# Editing a minibinder against an antirestriction protein

The target was an antirestriction protein, or possibly one domain of it.

Target sequence: MSTLSTAVRPRVWIGCLACYNGGTLRGDWYDADIANLVTPEDLHGRATGHEELWVFDHENFHGTLDGECSPHEAAEIAEALADLSDDETGAFAAWAEVFGGQSDRADWVEKFRDDYRGFHDNEADFAREWFEETSDPEEVARLTVWPFRDIDWESASHELFTGGFLAERAPGGIYVFHAC

The binder began as this 75-residue design: MSRDELVAKLRELGVKDPEAFIEELEERGAFTPEVREAIREAAEELARSGRAPAFARIRAFFRLGRRIEAMLRRR

Folding the sequences together gives this model.
């Protein structure tokens, strides 16, 4: 069985912490989804008394990982990223930066999906779409006829984004979250 | 109520182009004292609402719009 992927997988440089503290860089690049399975023996090529491993560098996490971390933490984020569609990755990164510290990483994808309200061109577009989704079909049908067609959706969006919605900058638009 | 006051109230209600809205009321024969009072009432109700629910301006405007439609049907 093989899976063809056009996306570059998250990777981590895992090093022996004792070697690093002793002035030697002993480590290598691994796929992040197996980072928690890497052992000191893997890095040393033999049994060793050194036990602690650390992620010193990483790539292709799409902004969901900043700085250094444990191999277990990196593997958790990599697993979360594997559950997402390509469309969701940037939004998830934005969500994690704002809300990630509020919950365990094992819950991030579920909480992200509960909060996420899609990519939109701008705040006014979101406000119009949200009104259409949450209003009676009769009211929605009236949006195209006078007098109801004269709504200032930019002004309307102000109420949403001061009342519990959050917009994060995205390439070509915004990611919208409904935060409690 | 002056035209400038009416423009300001329509802007508070979230109307994109209040001058054009008034012009359309005039063209439809709906720029009546009754409609002008309805605009004032809708804006004042919105201003009193304080911690308004989501879409407070749109909902106030929809109530006004339905009143205008009802007035037009009576003609």
């Amino acid at each position: 069985m093989s899976t063809l992927s056009t996306a570059v997988r998250p990777r981590v440089w895992i090093g022996c912490l004792a070697c690093y503290n002793g002035g030697t860089l002993r480590g290598d690049w691994y796929d992040a989804d197996i980072a928690n399975l890497v052992t000191p023996e893997d890095l040393h090529g033999r049994a060793t008394g050194h036990e602690e491993l650390w992620v010193f560098d990483h790539e292709n996490f799409h902004g969901t990982l900043d700085g250094e971390c444990s191999p277990h933490e990196a593997a958790e984020i990599a697993e979360a990223l594997a559950d997402l569609s390509d469309d969701e990755t940037g939004a998830f990164a934005a969500w994690a930066e704002v809300f990630g510290g509020q919950s365990d990483r094992a819950d991030w994808v579920e909480k992200f999906r509960d909060d996420y309200r899609g990519f939109h061109d701008n705040e006014a577009d979101f406000a119009r779409e949200w009104f259409e989704e949450t209003s009676d079909p009769e009211e929605v049908a009236r949006l195209t006829v006078w007098p109801f067609r004269d709504i200032d959706w930019e002004s309307a969006s102000h109420e949403l984004f001061t009342g519990g919605f959050l917009a994060e900058r995205a390439p070509g638009g915004i990611y919208v979250f409904h935060a409690c | 109520m002056s035209r400038d006051e009416l423009v300001a109230k329509l802007r508070e209600l979230g109307v994109k182009d209040p001058e054009a809205f008034i012009e359309e009321l005039e063209e439809r024969g709906a720029f009546t004292p009754e409609v002008r009072e309805a605009i004032r009432e809708a804006a004042e109700e919105l201003a009193r609402s304080g911690r308004a629910p989501a879409f407070a301006r749109i909902r106030a405007f929809f109530r006004l719009g339905r009143r205008i439609e009802a007035m037009l049907r009576r003609r």

The target's site combined hydrophobic helical residues, including Trp130, Phe131, Trp153 and Leu160, with a loop carrying Trp146, Pro147, Phe148 and Ile151. Charged residues were interspersed among them. The binder met this surface with its second and fourth helices and two loops. Below, residues numbered up to 75 are the binder's, and higher numbers are the target's.

All structures and binding outcomes here were computed, not measured in experiments. Each variant was made from, and compared with, the best design so far, called the incumbent.

1. Phe21Asn with Glu24Met ranked worse than the starting design and was dropped. In helix 2, Phe21 had rested against the target's Trp146, Pro147 and Asp150. Asparagine hydrogen-bonded to Trp146 and Asp150 but lost Pro147, while methionine gave up Glu24's salt bridge to Arg149. The new hydrogen bonds may not have repaid those losses, though either edit could have been responsible.

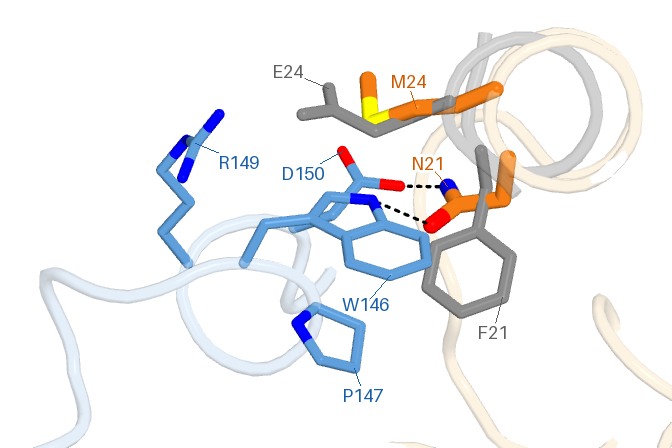
Phe21Asn and Glu24Met, with old side chains gray, new ones orange, and target Trp146, Pro147, Arg149 and Asp150 blue. In every panel, a dashed line is a polar contact in that particular model; the discussion ignores those that don't recur across predictions.

2. Ile58Val was predicted to boost binding and became the incumbent. One carbon shorter, this helix 4 residue kept its contacts with Phe131, Ile151 and Trp153 but no longer reached Ala156. Binder Phe55 now touched Ala127, and Phe62 touched Ile151, suggesting that the smaller side chain let its neighbors settle closer.

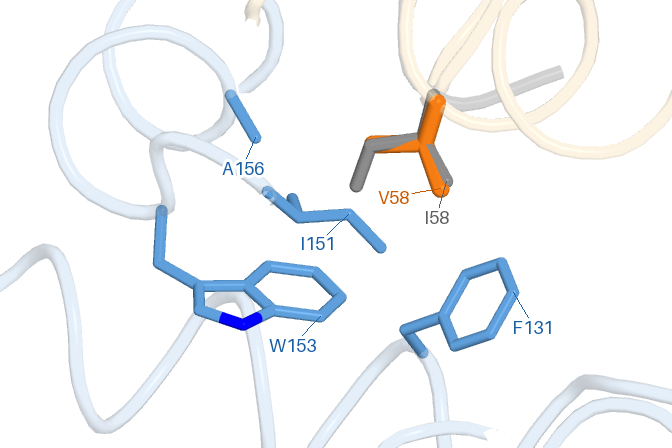
Ile58Val among target Phe131, Ile151, Trp153 and Ala156.

3. Gly14Lys with Glu24Phe was predicted to be neutral and was not kept. The loop lysine preserved glycine's backbone hydrogen bond to Asp152 and added contacts with Ser155 and Ala156. Phe24 still lay against Trp146 but lacked glutamate's hydrogen bond to it and salt bridge to Arg149. The effects may have been small or may have canceled.

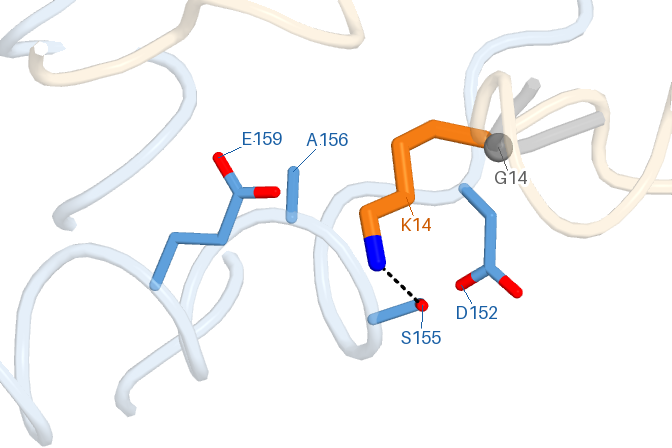
Gly14Lys near target Asp152, Ser155, Ala156 and Glu159.

4. Lys16Pro with Phe62Leu came out far behind in the prediction. Proline, which has no backbone amide hydrogen, lost Lys16's backbone bond to Asp150, and the nearby bond from Gly14 to Asp152 also vanished. In helix 4, leucine gave up phenylalanine's reach to Leu143 and Ile151. Disrupted backbone pairing was a plausible cause, but this variant could not separate the edits.

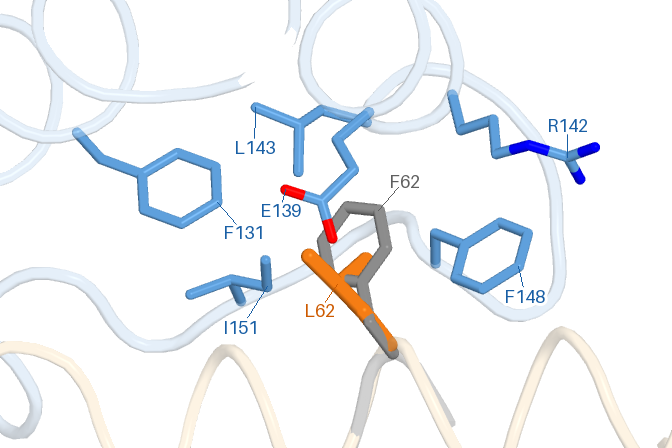
Phe62Leu with target residues including Phe131, Leu143, Phe148 and Ile151.

5. Arg57Gln with Phe62Leu was predicted to bind more tightly, and both edits joined Val58 in the incumbent. Gln57, in helix 4, kept arginine's hydrogen bond to Ser155 and added one to the backbone of Ala156. Leu62 again held Phe131, Glu139 and Phe148 while losing Leu143 and Ile151. Neither edit could take sole credit, but leucine's acceptability here pointed to proline as the previous variant's likelier problem.

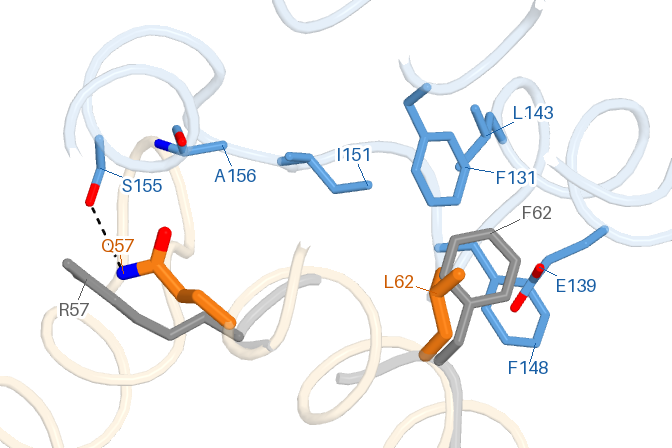
Arg57Gln and Phe62Leu with target residues including Phe131, Phe148, Ser155 and Ala156.

6. Ala54Tyr ranked level with the incumbent and was set aside. The loop alanine had only grazed Glu159, whereas tyrosine lay against Glu159, Leu160 and Phe165 and hydrogen-bonded to the backbone of Gly164. The contacts did not explain why this wider footprint brought no gain.

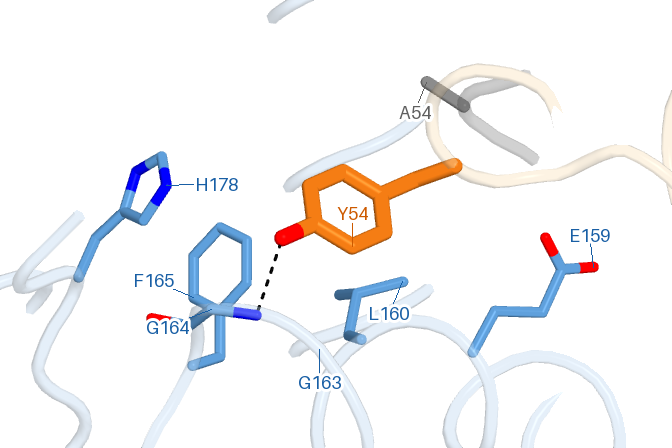
Ala54Tyr with target residues including Glu159, Leu160, Gly164 and Phe165.

7. Arg66Tyr left predicted binding essentially unchanged. Tyrosine kept this helix 4 position's packing against Arg142 and Phe148 and removed a positive charge from beside Arg142. That apparent repulsion may have cost little, and Arg66 stayed.

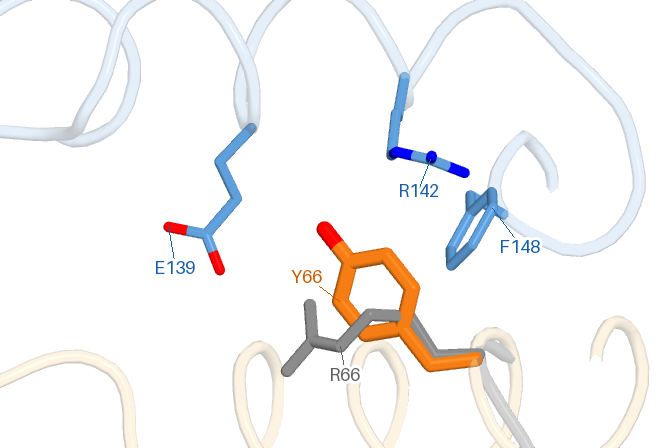
Arg66Tyr near target Glu139, Arg142 and Phe148.

8. Val15Ser with Phe61Arg was predicted to be strongly deleterious. Val15, in a loop, had merely brushed Asp150 and Asp152, while Phe61 in helix 4 had pressed against Pro147, Phe148 and Ile151. The variant could not be placed reliably on the target, leaving its contacts unknown. A charge would be expected to suit that nonpolar patch poorly, though serine may also have unsettled the loop.

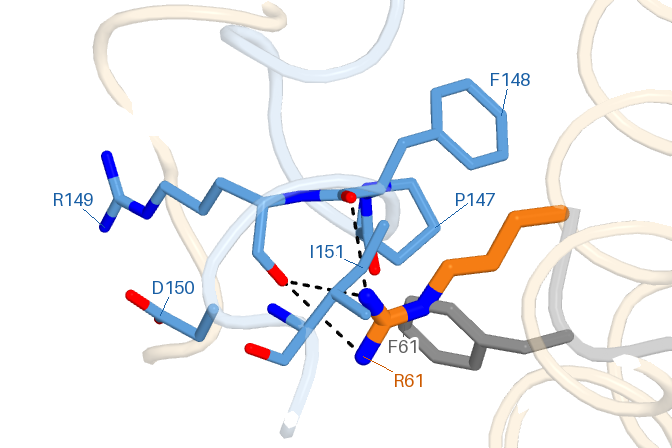
Phe61Arg beside target residues Pro147 through Ile151.

9. Gly65Leu ranked far worse. Glycine, in helix 4, had made only glancing contact with Pro147 and Phe148, and leucine found no stable partner on the target. Meanwhile binder Phe21 lost Pro147 and Phe61 lost Phe148, suggesting that added bulk disturbed the fit against the target's loop.

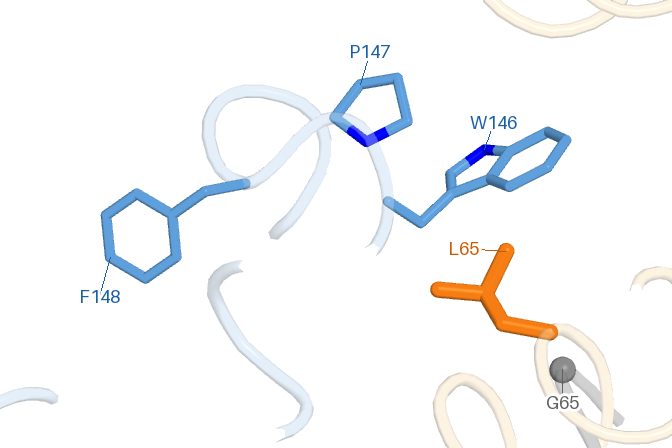
Gly65Leu near target Trp146, Pro147 and Phe148.

10. Ala60Phe came out even in the prediction and was not adopted. Neither side chain engaged the target consistently from this helix 4 position, so the added ring probably had nothing to bind.

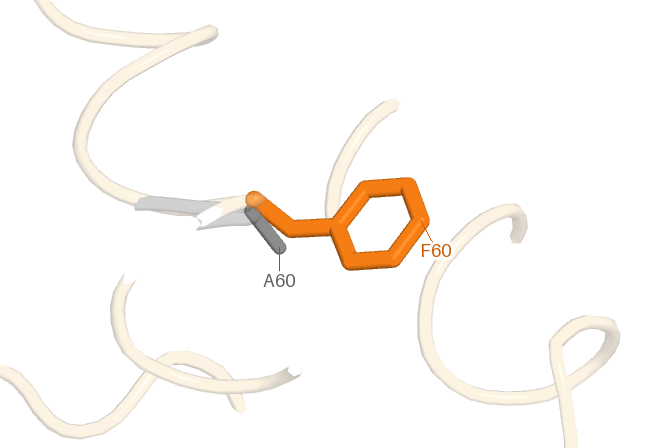
Ala60Phe, with no target residue close enough to draw.

11. Glu24Gln was predicted to be neutral, so glutamate remained. Both side chains leaned on Trp146. Glu24's salt bridge to Arg149 was already absent in this incumbent, which may explain why its charge seemed dispensable.

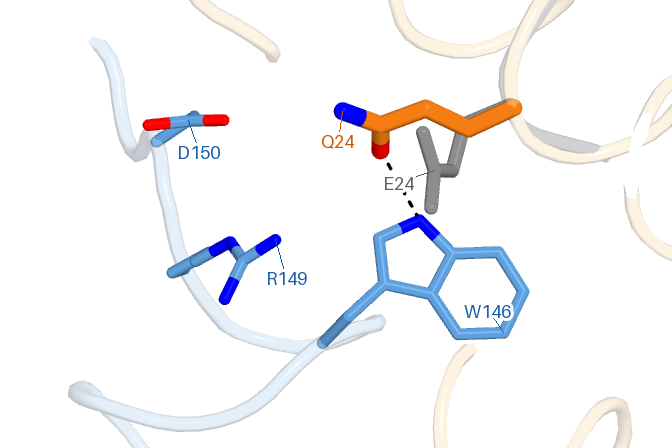
Glu24Gln beside target Trp146, Arg149 and Asp150.

12. Arg63Ala ranked about the same and was not carried forward. This helix 4 position had no lasting target contact before or after, consistent with arginine contributing little to the interface.

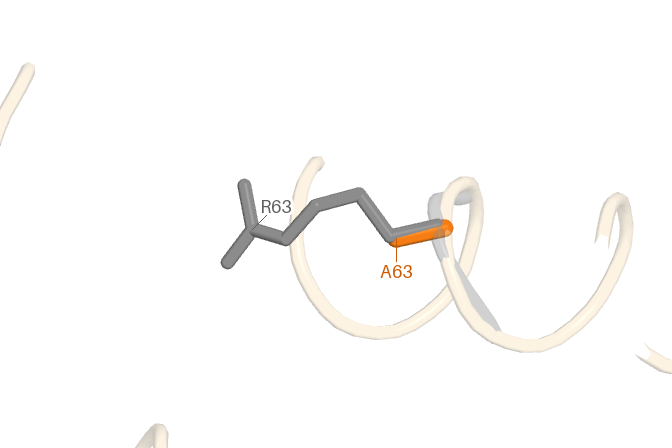
Arg63Ala, with no target residue in drawing range.

13. Phe55Pro was predicted to diminish binding sharply. The loop phenylalanine had nestled against Trp130, Phe131 and Leu160 while its backbone hydrogen-bonded to Glu159. Proline retained Trp130 and Phe131 but lost the rest. Its smaller ring and missing amide hydrogen could both have contributed.

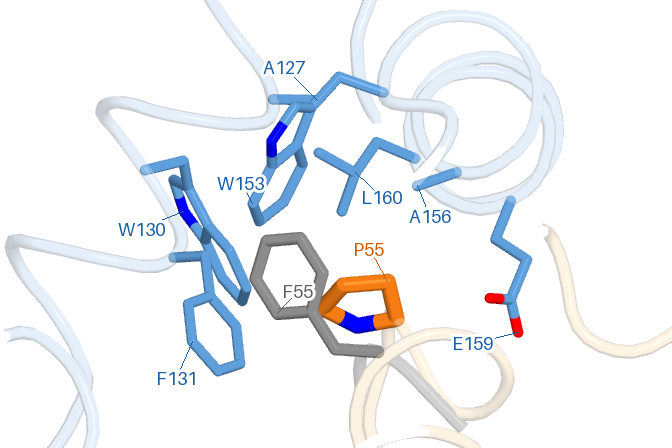
Phe55Pro with target residues including Trp130, Phe131, Glu159 and Leu160.

14. Val58Ile with Arg63Leu was predicted to bind much more weakly. Isoleucine kept valine's partners and regained Ala156, while position 63 still made no consistent target contact. Variants 2 and 12 cast suspicion on isoleucine's extra bulk, although leucine at 63 was never tested alone.

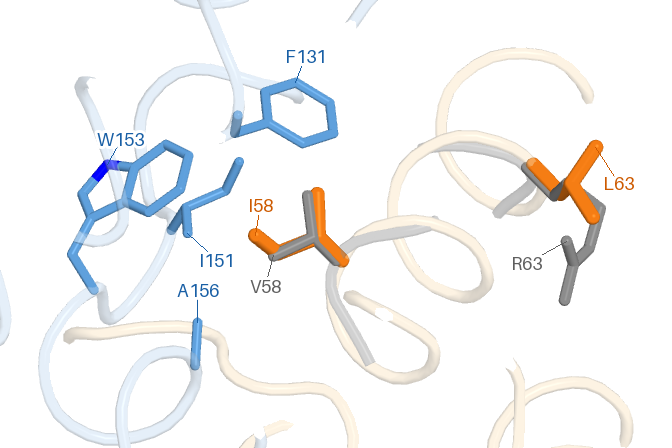
Val58Ile and Arg63Leu, with target Phe131, Ile151, Trp153 and Ala156.

15. Phe55Val with Glu69Tyr came out far behind in the prediction, and no dependable bound arrangement emerged. The edits replaced the ring that had spanned Trp130, Phe131 and Leu160, and enlarged a helix 4 residue that had touched Phe148. Harm from losing the ring would agree with variant 13, but tyrosine could have shared the blame.

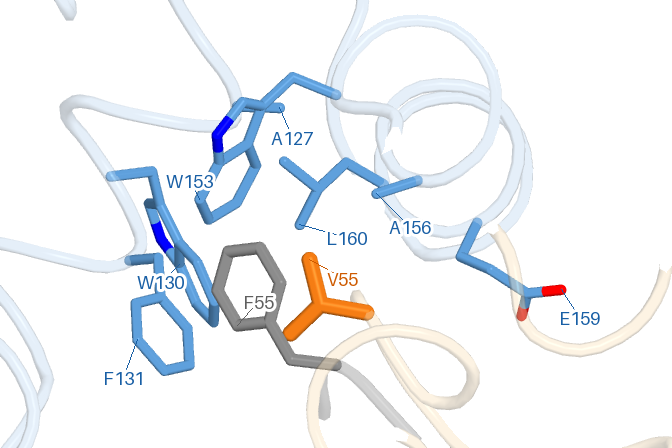
Phe55Val with target residues including Trp130, Phe131, Trp153 and Leu160.

16. Arg51Pro made no appreciable difference to predicted binding, and the incumbent stood. Neither residue held a steady target contact, so this loop position, unlike 55, presumably had no interface bond for proline to break.

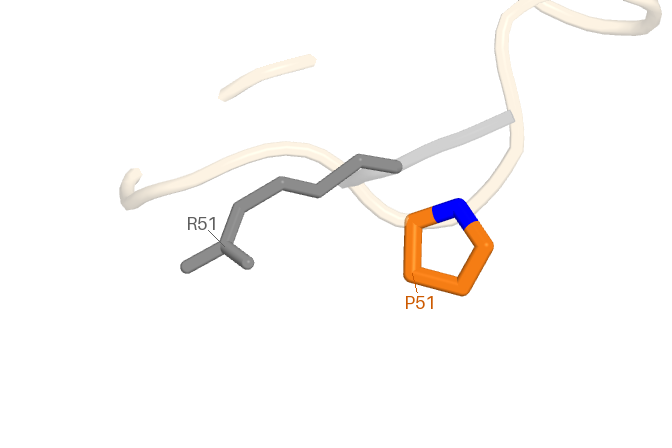
Arg51Pro, with no target residue near enough to show.

17. Gly65Ile ranked worse. Isoleucine packed against Pro147 and Phe148, which glycine had hardly touched, but binder Leu62 lost Glu139 and Arg66 stopped packing against Arg142. As with leucine, bulk here seemed to disturb neighboring contacts, though the penalty was smaller.

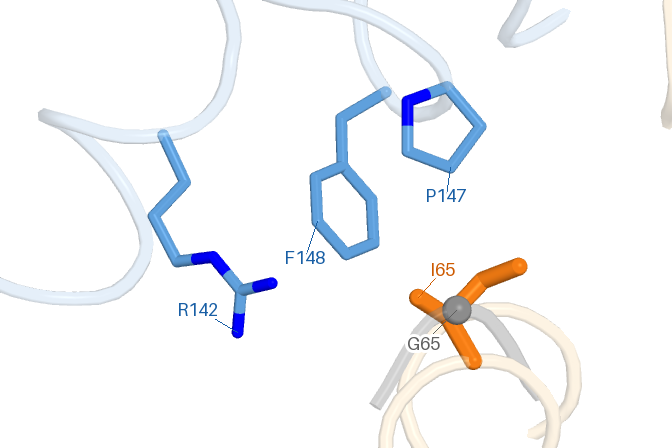
Gly65Ile near target Arg142, Pro147 and Phe148.

18. Val7Ala with Ala54Tyr was predicted to be neutral, and neither edit was kept. Position 7, in helix 1, had no persistent target contact either way. Tyr54 again reached Glu159, Leu160, Phe165 and the Gly164 backbone without evident benefit, echoing variant 6.

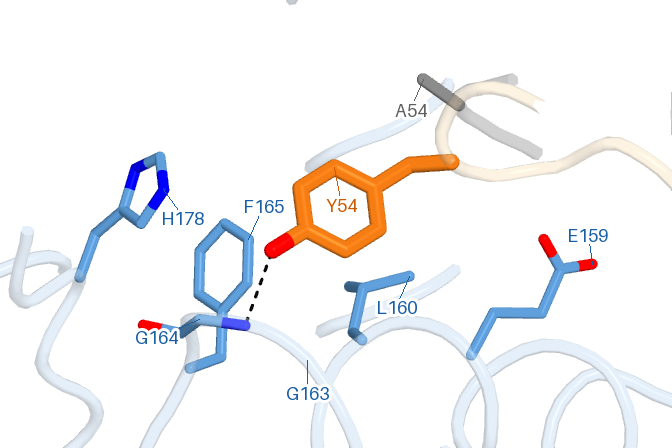
Ala54Tyr beside target residues including Glu159, Leu160, Gly164 and Phe165.

The best design overall was variant 5, carrying Arg57Gln, Ile58Val and Phe62Leu. It ranked far better than the start, and its interface was predicted with confidence.

Final sequence: MSRDELVAKLRELGVKDPEAFIEELEERGAFTPEVREAIREAAEELARSGRAPAFAQVRAFLRLGRRIEAMLRRR

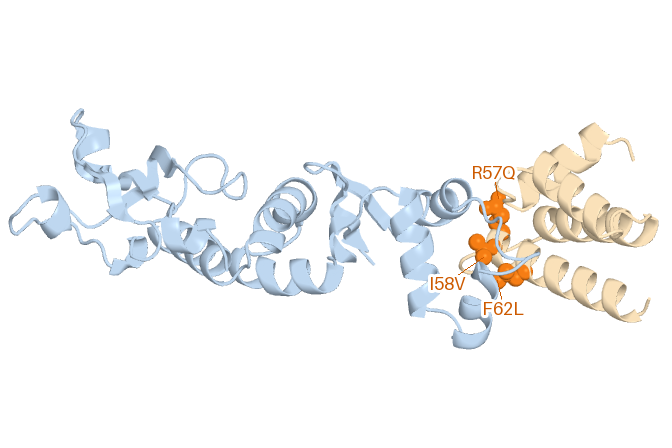
The final complex, with the target pale blue, the binder pale orange, and the side chains from Arg57Gln, Ile58Val and Phe62Leu as orange spheres.

For this target, the predictions favored a closely fitted hydrophobic center on the binder. It comprised an aromatic ring at 55 against the target's Trp130, Phe131 and Leu160, a compact valine at 58 against Phe131, Ile151 and Trp153, and glycine at 65 beside Pro147 and Phe148. Position 61 probably needed to stay nonpolar, and a hydrogen-bonding glutamine at 57 was favored together with leucine at 62. Around this center, the best design kept backbone bonds from Gly14 and Lys16 to the target's Asp152 and Asp150, and surrounded its Trp146 with Glu24, Leu25, Arg28, Ile68 and Leu72.

The predictions disfavored extra bulk at 58 or 65 and proline at 55. Paired edits also cautioned, less certainly, against proline at 16, asparagine at 21, valine at 55 and arginine at 61. Extending the interface from 54, removing charge at 24 or 66, and editing positions away from the target offered no predicted gain.